# Shaping a minibinder against a Paenibacillus sugar epimerase

A phenylalanine sits at the end of a helix, just before a pair of loop lysines, in the nucleoside-diphosphate sugar epimerase from Paenibacillus. Its ring belongs to a mostly helical site that mixes nonpolar and charged side chains, and the partner considered here is a 70-residue minibinder of two helices joined by a loop. All structures and outcomes below are computed predictions, with no binding measured.

The target sequence, which may be one domain of the protein: MQNRSNYESLVESEDTLVNRIETCSETIDAVLQMLFKKDGPIHLPTVREIAAAMHEVQVKLERELLLVRIEKRLTARYMDSKPIVD

The starting binder: SDLERLRRQAERARQAARDALAVLKEVRRFYVANGKDTPEARKILDQIEEILQGQLRDAEELLAIIDRLS

Computed backbone of the complex, before any changes:
Amino acid sequence: MQNRSNYESLVESEDTLVNRIETCSETIDAVLQMLFKKDGPIHLPTVREIAAAMHEVQVKLERELLLVRIEKRLTARYMDSKPIVD
Amino acid sequence: SDLERLRRQAERARQAARDALAVLKEVRRFYVANGKDTPEARKILDQIEEILQGQLRDAEELLAIIDRLS
């Protein structure tokens, strides 16, 4: 019972982390696309700062995702390996 | 399978980093073509490239970890 509820919580966390990581990637791409403006004052150092900040967030989220997926896999193996008592 | 989902996410991350580096390459061409390729701009674009290369390395490391878990 507790392991199944824990597993379902891990699945929810995994799905959220995937969406957050994809948002970081899309943000980096969007910021880079702004550099194609011929006119107007795109402040290049600010673009660098945004890219660096998004990369740091993404690294954190990817590490969290890896840990969640490892724990999810281990939880599933424990539930599958439980002895059958007759 | 959870392993396949993990691998697909890591592959998407690697591809996103590759795509971002390709966009930056085109930005450099655009800067040359439009007279924006100053030494100051090059320095900052180099720093952005270093950030994106770090993103690529992180994704490749994640794939290597996933391969060891399989």

Each design is made from the running best and compared with it, beginning with the starting binder.

## Val23 to Thr

What happens when Val23, in the binder's first helix, becomes Thr? The design ranks about the same, and the change is not kept. Valine rests against the target's Leu32 and Phe36, while threonine, similar in shape but more polar, retains only Phe36. The contact between this position and Leu32 appears dispensable.

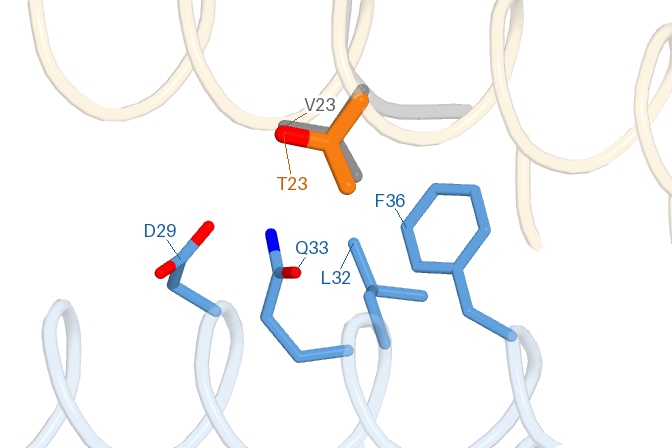
Val23 to Thr, with the old side chain in gray, the new one in orange and target residues, including Leu32 and Phe36, in blue. Throughout, dashed lines are the polar contacts of just the one model drawn; a bond that most other predictions lack is treated as absent in the text.

## Lys36 to Ala

How does changing the binder's loop residue Lys36 to Ala affect the ranking? The design ranks lower, so lysine stays. Lysine donates a hydrogen bond to the backbone of the target's Lys37, whereas alanine makes no lasting contact. The binder's Val23 also parts from the target's Leu32. The long, amine-tipped side chain probably helps tether one loop to the other.

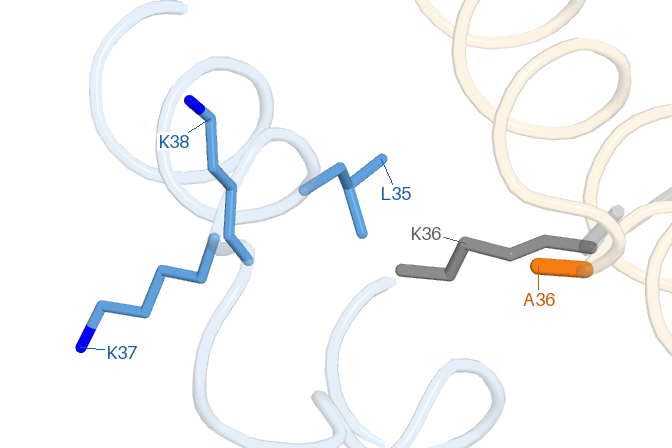
Lys36 to Ala beside the target's Leu35, Lys37 and Lys38.

## Phe30 to Ile

What follows from changing Phe30 to Ile in the first helix? The modelled interface deteriorates sharply, and phenylalanine is retained. Its ring spans the target's Phe36, Lys37 and Lys38, but isoleucine reaches only Phe36. Lysine side chains have long hydrocarbon stems that can lie against a ring, so reach and a broad face seem to matter beyond simply being nonpolar.

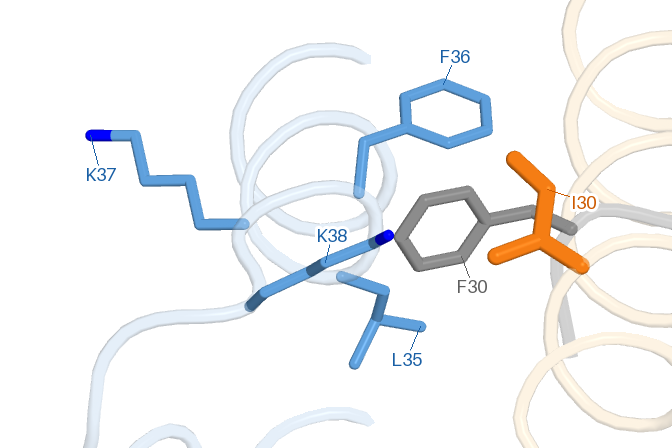
Phe30 to Ile with the target's Phe36, Lys37 and Lys38.

## Leu62 to Tyr

Where does Leu62 to Tyr, in the second helix, place the design? It ranks roughly level with the running best, which stays as it is. Leucine only grazes the target's Leu66, and tyrosine only grazes the target's Leu65 and Arg69. Neither engages firmly, which may explain the indifference.

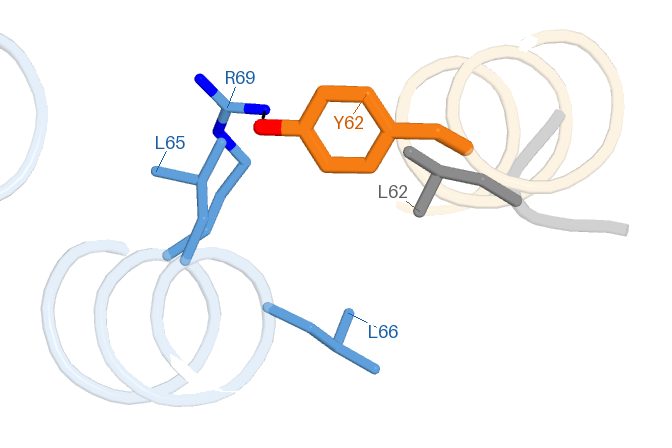
Leu62 to Tyr near the target's Leu65, Leu66 and Arg69.

## Glu26 to Phe and Gln47 to Val

How does the binder fare with Glu26 to Phe in the first helix and Gln47 to Val in the second? It is a far poorer predicted binder, and both changes are dropped. Beforehand, Glu26 lies against the target's Phe36, and Gln47 both touches and hydrogen-bonds to the target's Arg48. The variant cannot be placed reliably on the target, so its contacts are unknown. Valine cannot form that side-chain hydrogen bond, and a new ring might crowd Phe36, but the loss cannot be assigned to either change alone.

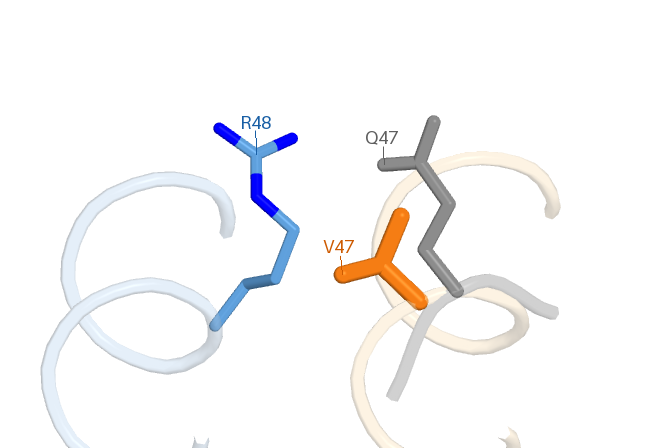
Gln47 to Val beside the target's Arg48, with the variant laid onto the earlier design's pose.

## Gln55 to Phe and Ile65 to Leu

What comes of pairing Gln55 to Phe with Ile65 to Leu, both in the second helix? The design ranks higher and becomes the running best, carrying both changes forward. Gln55 meets only the target's His55, while phenylalanine extends to Met54 and Gln58 as well. At binder position 65, a faint touch on the target's Leu66 gives way to no consistent contact. Elsewhere, the binder's Ile48 gains the target's Val47, and the binder's Ile44 loses the target's Arg48. The ring's wider coverage is a plausible explanation, though this pair does not separate the two effects.

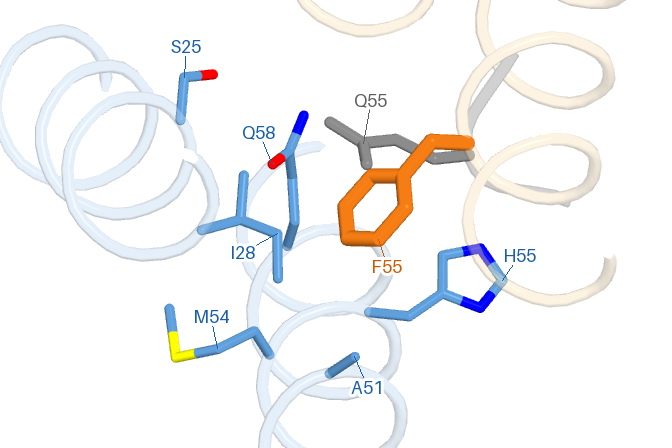
Gln55 to Phe among target residues including Ile28, Met54, His55 and Gln58.

## Val27 to Lys

What is the effect of Val27 to Lys in the first helix? The change is predicted to impair binding severely and is discarded. Valine nestles against the target's Leu35 and Phe36, and with lysine no trustworthy arrangement of the complex emerges. A long, charged side chain probably cannot occupy this nonpolar spot without crowding it or giving up its surrounding water.

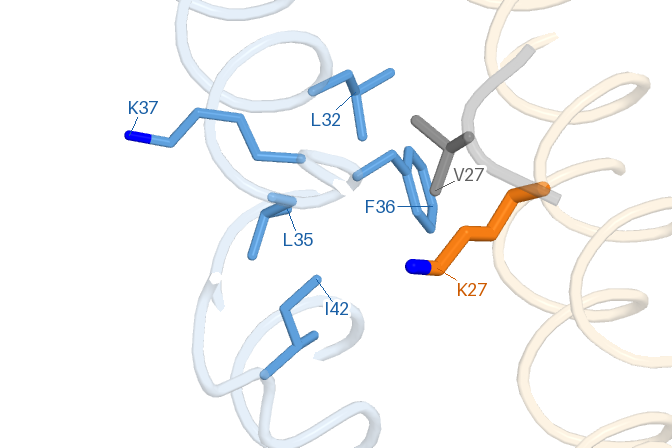
Val27 to Lys with the target's Leu32, Leu35 and Phe36.

## Ala20 to Arg

How does the design respond when Ala20, in the first helix, becomes Arg? The modelled interface improves greatly, making this the running best. Alanine scarcely reaches the target's Leu32. Arginine lies along the target's Ile28 and Leu32, hydrogen-bonds to the side chain and backbone of Ser25, and forms a salt bridge with Asp29. It seems to suit this patch because its stem covers nonpolar surface while its charged tip finds polar partners.

Contacts shift elsewhere too. The binder's Leu6 and Leu52 pick up the target's Leu66 and Leu32, respectively, and the binder's Gln9 hydrogen-bonds to the target's Arg69. The binder's Arg12 loses its salt bridge to the target's Glu22, and its Phe55 leaves the target's Met54.

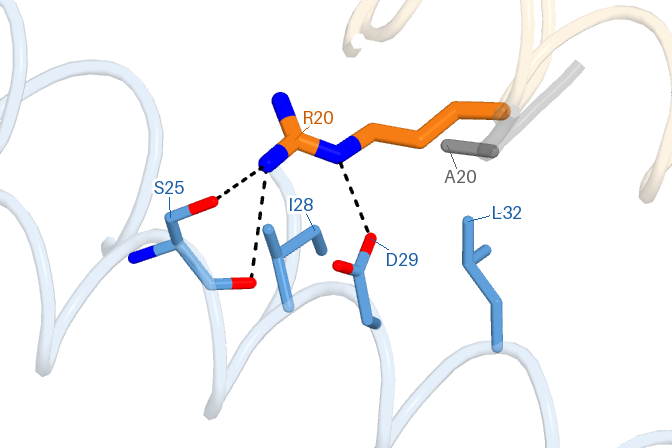
Ala20 to Arg with the target's Ser25, Ile28, Asp29 and Leu32.

## Ala41 to Ser

Does Ala41 to Ser, early in the second helix, move the ranking? It hardly moves, and alanine stays. Both small side chains just brush the target's Leu44, so the added hydroxyl apparently finds nothing useful to do.

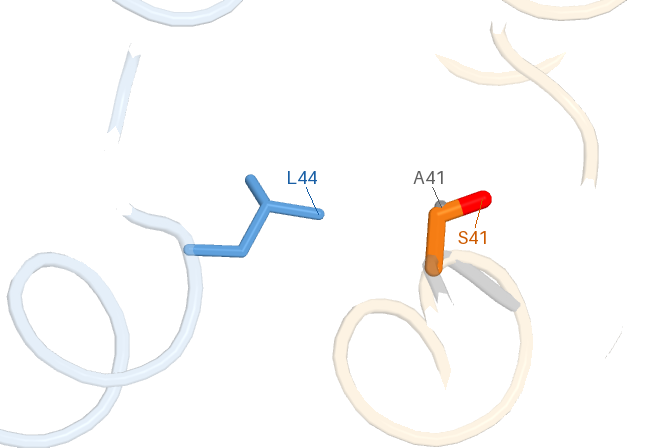
Ala41 to Ser beside the target's Leu44.

## Phe55 to Leu

What happens when the binder's Phe55 becomes Leu? The design ranks worse, so phenylalanine remains. In the running best the ring touches the target's Ile28, His55 and Gln58, and leucine keeps only His55. A new hydrogen bond from the binder's Tyr31 to the backbone of the target's Leu35 does not make up the difference. This single change supports the idea that the ring contributed to the earlier paired gain.

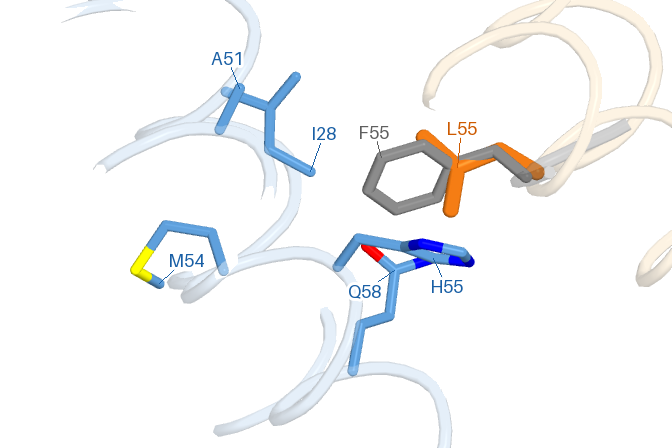
Phe55 to Leu with the target's Ile28, His55 and Gln58.

## Leu3 to Tyr

How does Leu3 to Tyr, near the start of the first helix, compare? Predicted binding is essentially unchanged, and leucine is kept. Either residue only skims the target's Arg73. The binder's Leu65 gains contact with the target's Leu66, its Asp2 loses a salt bridge to the target's Lys72, and its Arg5 moves away from the target's like-charged Arg69. These shifts may offset one another.

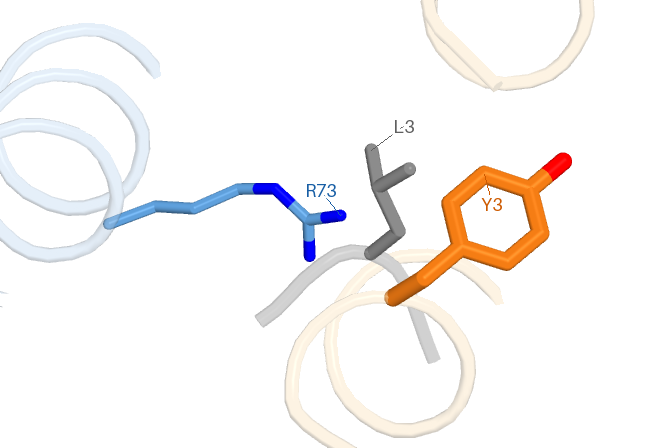
Leu3 to Tyr beside the target's Arg73.

## Phe55 to Trp

Where does the design land when the binder's Phe55 becomes Trp? It ranks about even with the running best and is not adopted. Tryptophan keeps the target's Ile28 and His55 and trades Gln58 for Met54. Farther off, the binder's Asp2 and Arg5 lose salt bridges to the target's Lys72 and Glu14, respectively, while Arg5 also escapes the like charge of Lys72. Set beside the leucine result, this suggests that position 55 favors a broad aromatic face, with no benefit from a still larger ring.

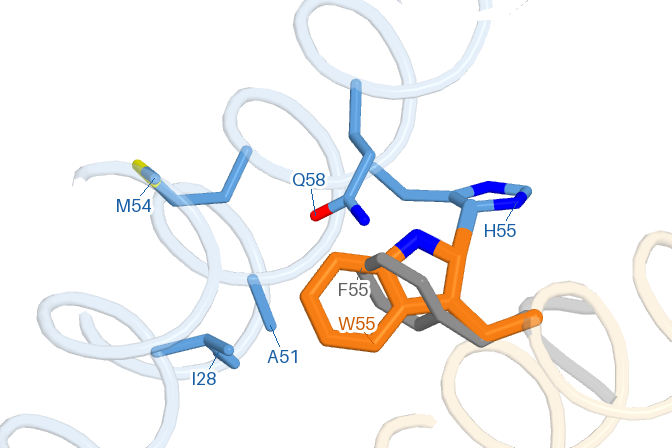
Phe55 to Trp with the target's Ile28, Met54, His55 and Gln58.

## Asp2 to Trp

What does Asp2 to Trp do at the tip of the first helix? The ranking holds steady, and aspartate stays. Aspartate forms a salt bridge with the target's Lys72 but also sits near its negatively charged Glu14. Tryptophan instead leans on the target's Ile70 and Arg73. The binder's Arg5 loses both its salt bridge to Glu14 and its closeness to the target's positive Arg69 and Lys72. Attractions and repulsions vanish together, perhaps leaving little net effect.

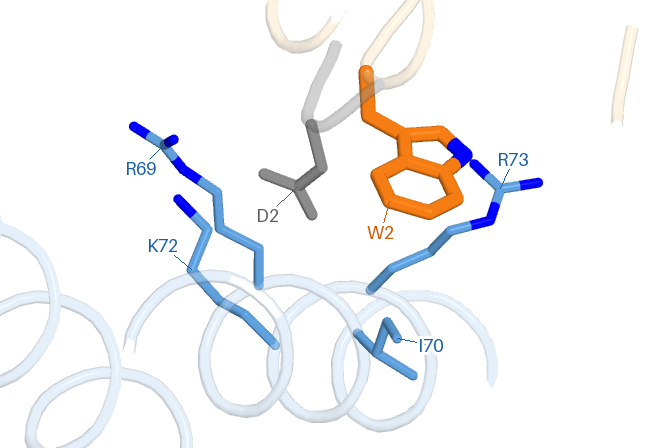
Asp2 to Trp near the target's Arg69, Ile70, Lys72 and Arg73.

## Leu6 to Ala

How does Leu6 to Ala, in the first helix, turn out? The change is predicted to improve binding, and this design becomes the running best. Leucine presses against the target's Leu66, whereas alanine only brushes Leu66 and Arg69. The binder's Asp2 now settles against the target's Arg69 and Lys72, and its Gln9 exchanges a hydrogen bond to Arg69 for contact with the target's Leu65. Alanine's own contacts do not explain the gain, but a smaller side chain may let its neighbors seat more comfortably.

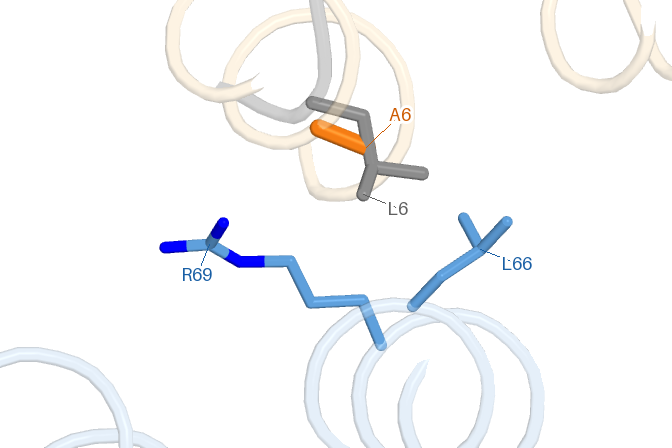
Leu6 to Ala with the target's Leu66 and Arg69.

## Leu65 to Ile

What if the binder's Leu65 returns to Ile, its starting identity? The design ranks much as before, so leucine is carried on. Both isomers now rest on the target's Leu66, which suggests that this contact accepts either branching pattern.

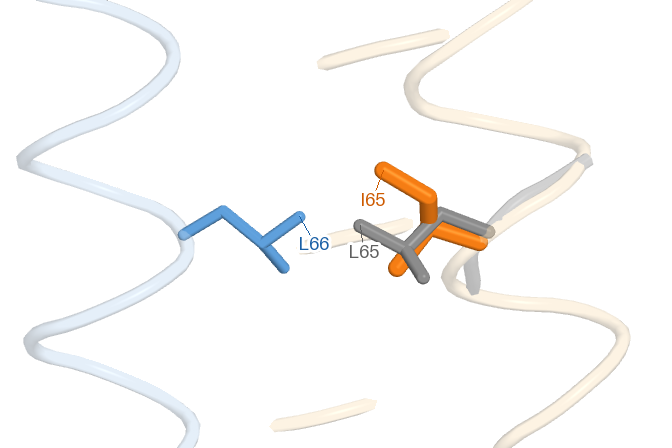
Leu65 to Ile beside the target's Leu66.

## Ala41 to Ser, alongside Ala6

How does Ala41 to Ser fare now that the binder has alanine at position 6? Again the modelled interface is neither better nor worse, and the change is left out. Serine, like alanine, makes only glancing contact with the target's Leu44, consistent with a position on the fringe of the site.

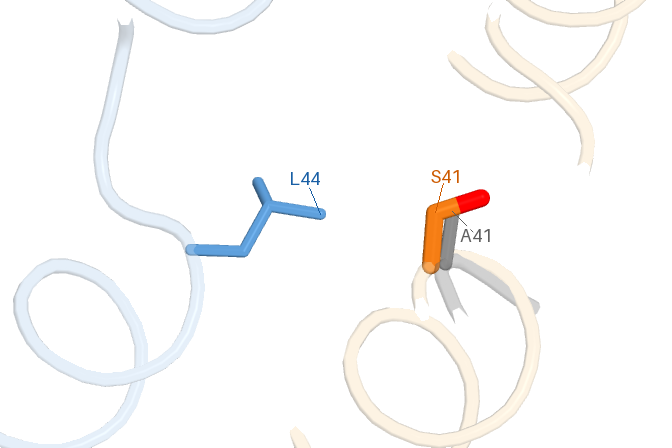
Ala41 to Ser next to the target's Leu44.

## Glu4 to Tyr and Ile44 to Tyr

What results from Glu4 to Tyr in the first helix together with Ile44 to Tyr in the second? The design ranks about the same, and neither change is kept. Binder position 4 has no persistent target contact with either residue. At binder position 44, tyrosine covers the target's Leu44 and Pro45 just as isoleucine does, so the extra bulk seems to bring no new partners.

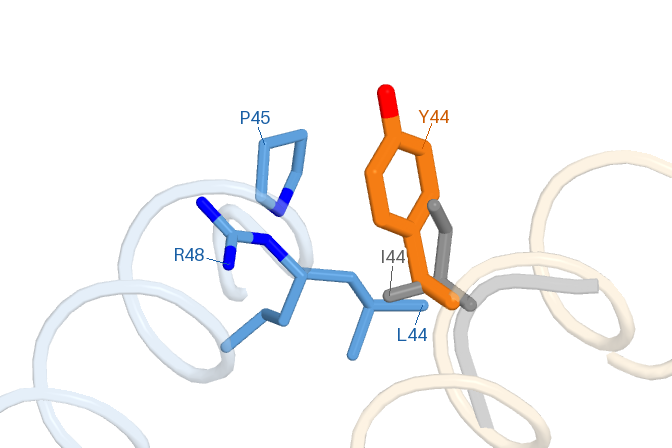
Ile44 to Tyr with the target's Leu44, Pro45 and Arg48.

## The resulting design

The best design overall carries Leu6 to Ala, Ala20 to Arg, Gln55 to Phe and Ile65 to Leu. It ranks far higher than the starting binder, and its interface is predicted with confidence.

Its sequence: SDLERARRQAERARQAARDRLAVLKEVRRFYVANGKDTPEARKILDQIEEILQGFLRDAEELLALIDRLS

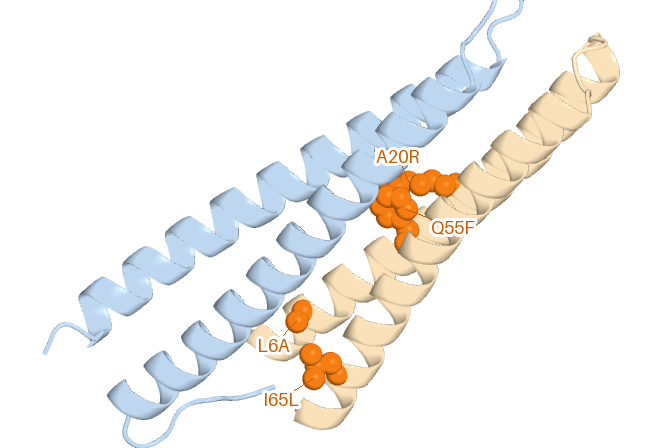
The whole final complex, with the target in pale blue, the binder in pale orange and the side chains that differ from the start as orange spheres.

## What this target wants from a binder

The predictions favor a first helix that covers the target from Ser25 to Lys38. Arginine at binder position 20 gives the largest gain, matching the target's nonpolar Ile28 and Leu32 and polar Ser25 and Asp29. Around the target's Phe36, they favor a compact nonpolar residue at binder position 27, an aromatic ring at 30, and a loop lysine at 36 that reaches the target's backbone. On the second helix, position 55 does best with Phe or Trp against the target's Ile28 and His55. At binder position 6, small alanine is preferred to leucine.

The same predictions argue against lysine at 27, aliphatic replacements for the rings at 30 and 55, trimming the loop lysine to alanine, and combining Phe at 26 with Val at 47. The substitutions tried at binder positions 2, 3, 23, 41, 62 and 65, and at 4 and 44 together, make little difference to predicted binding.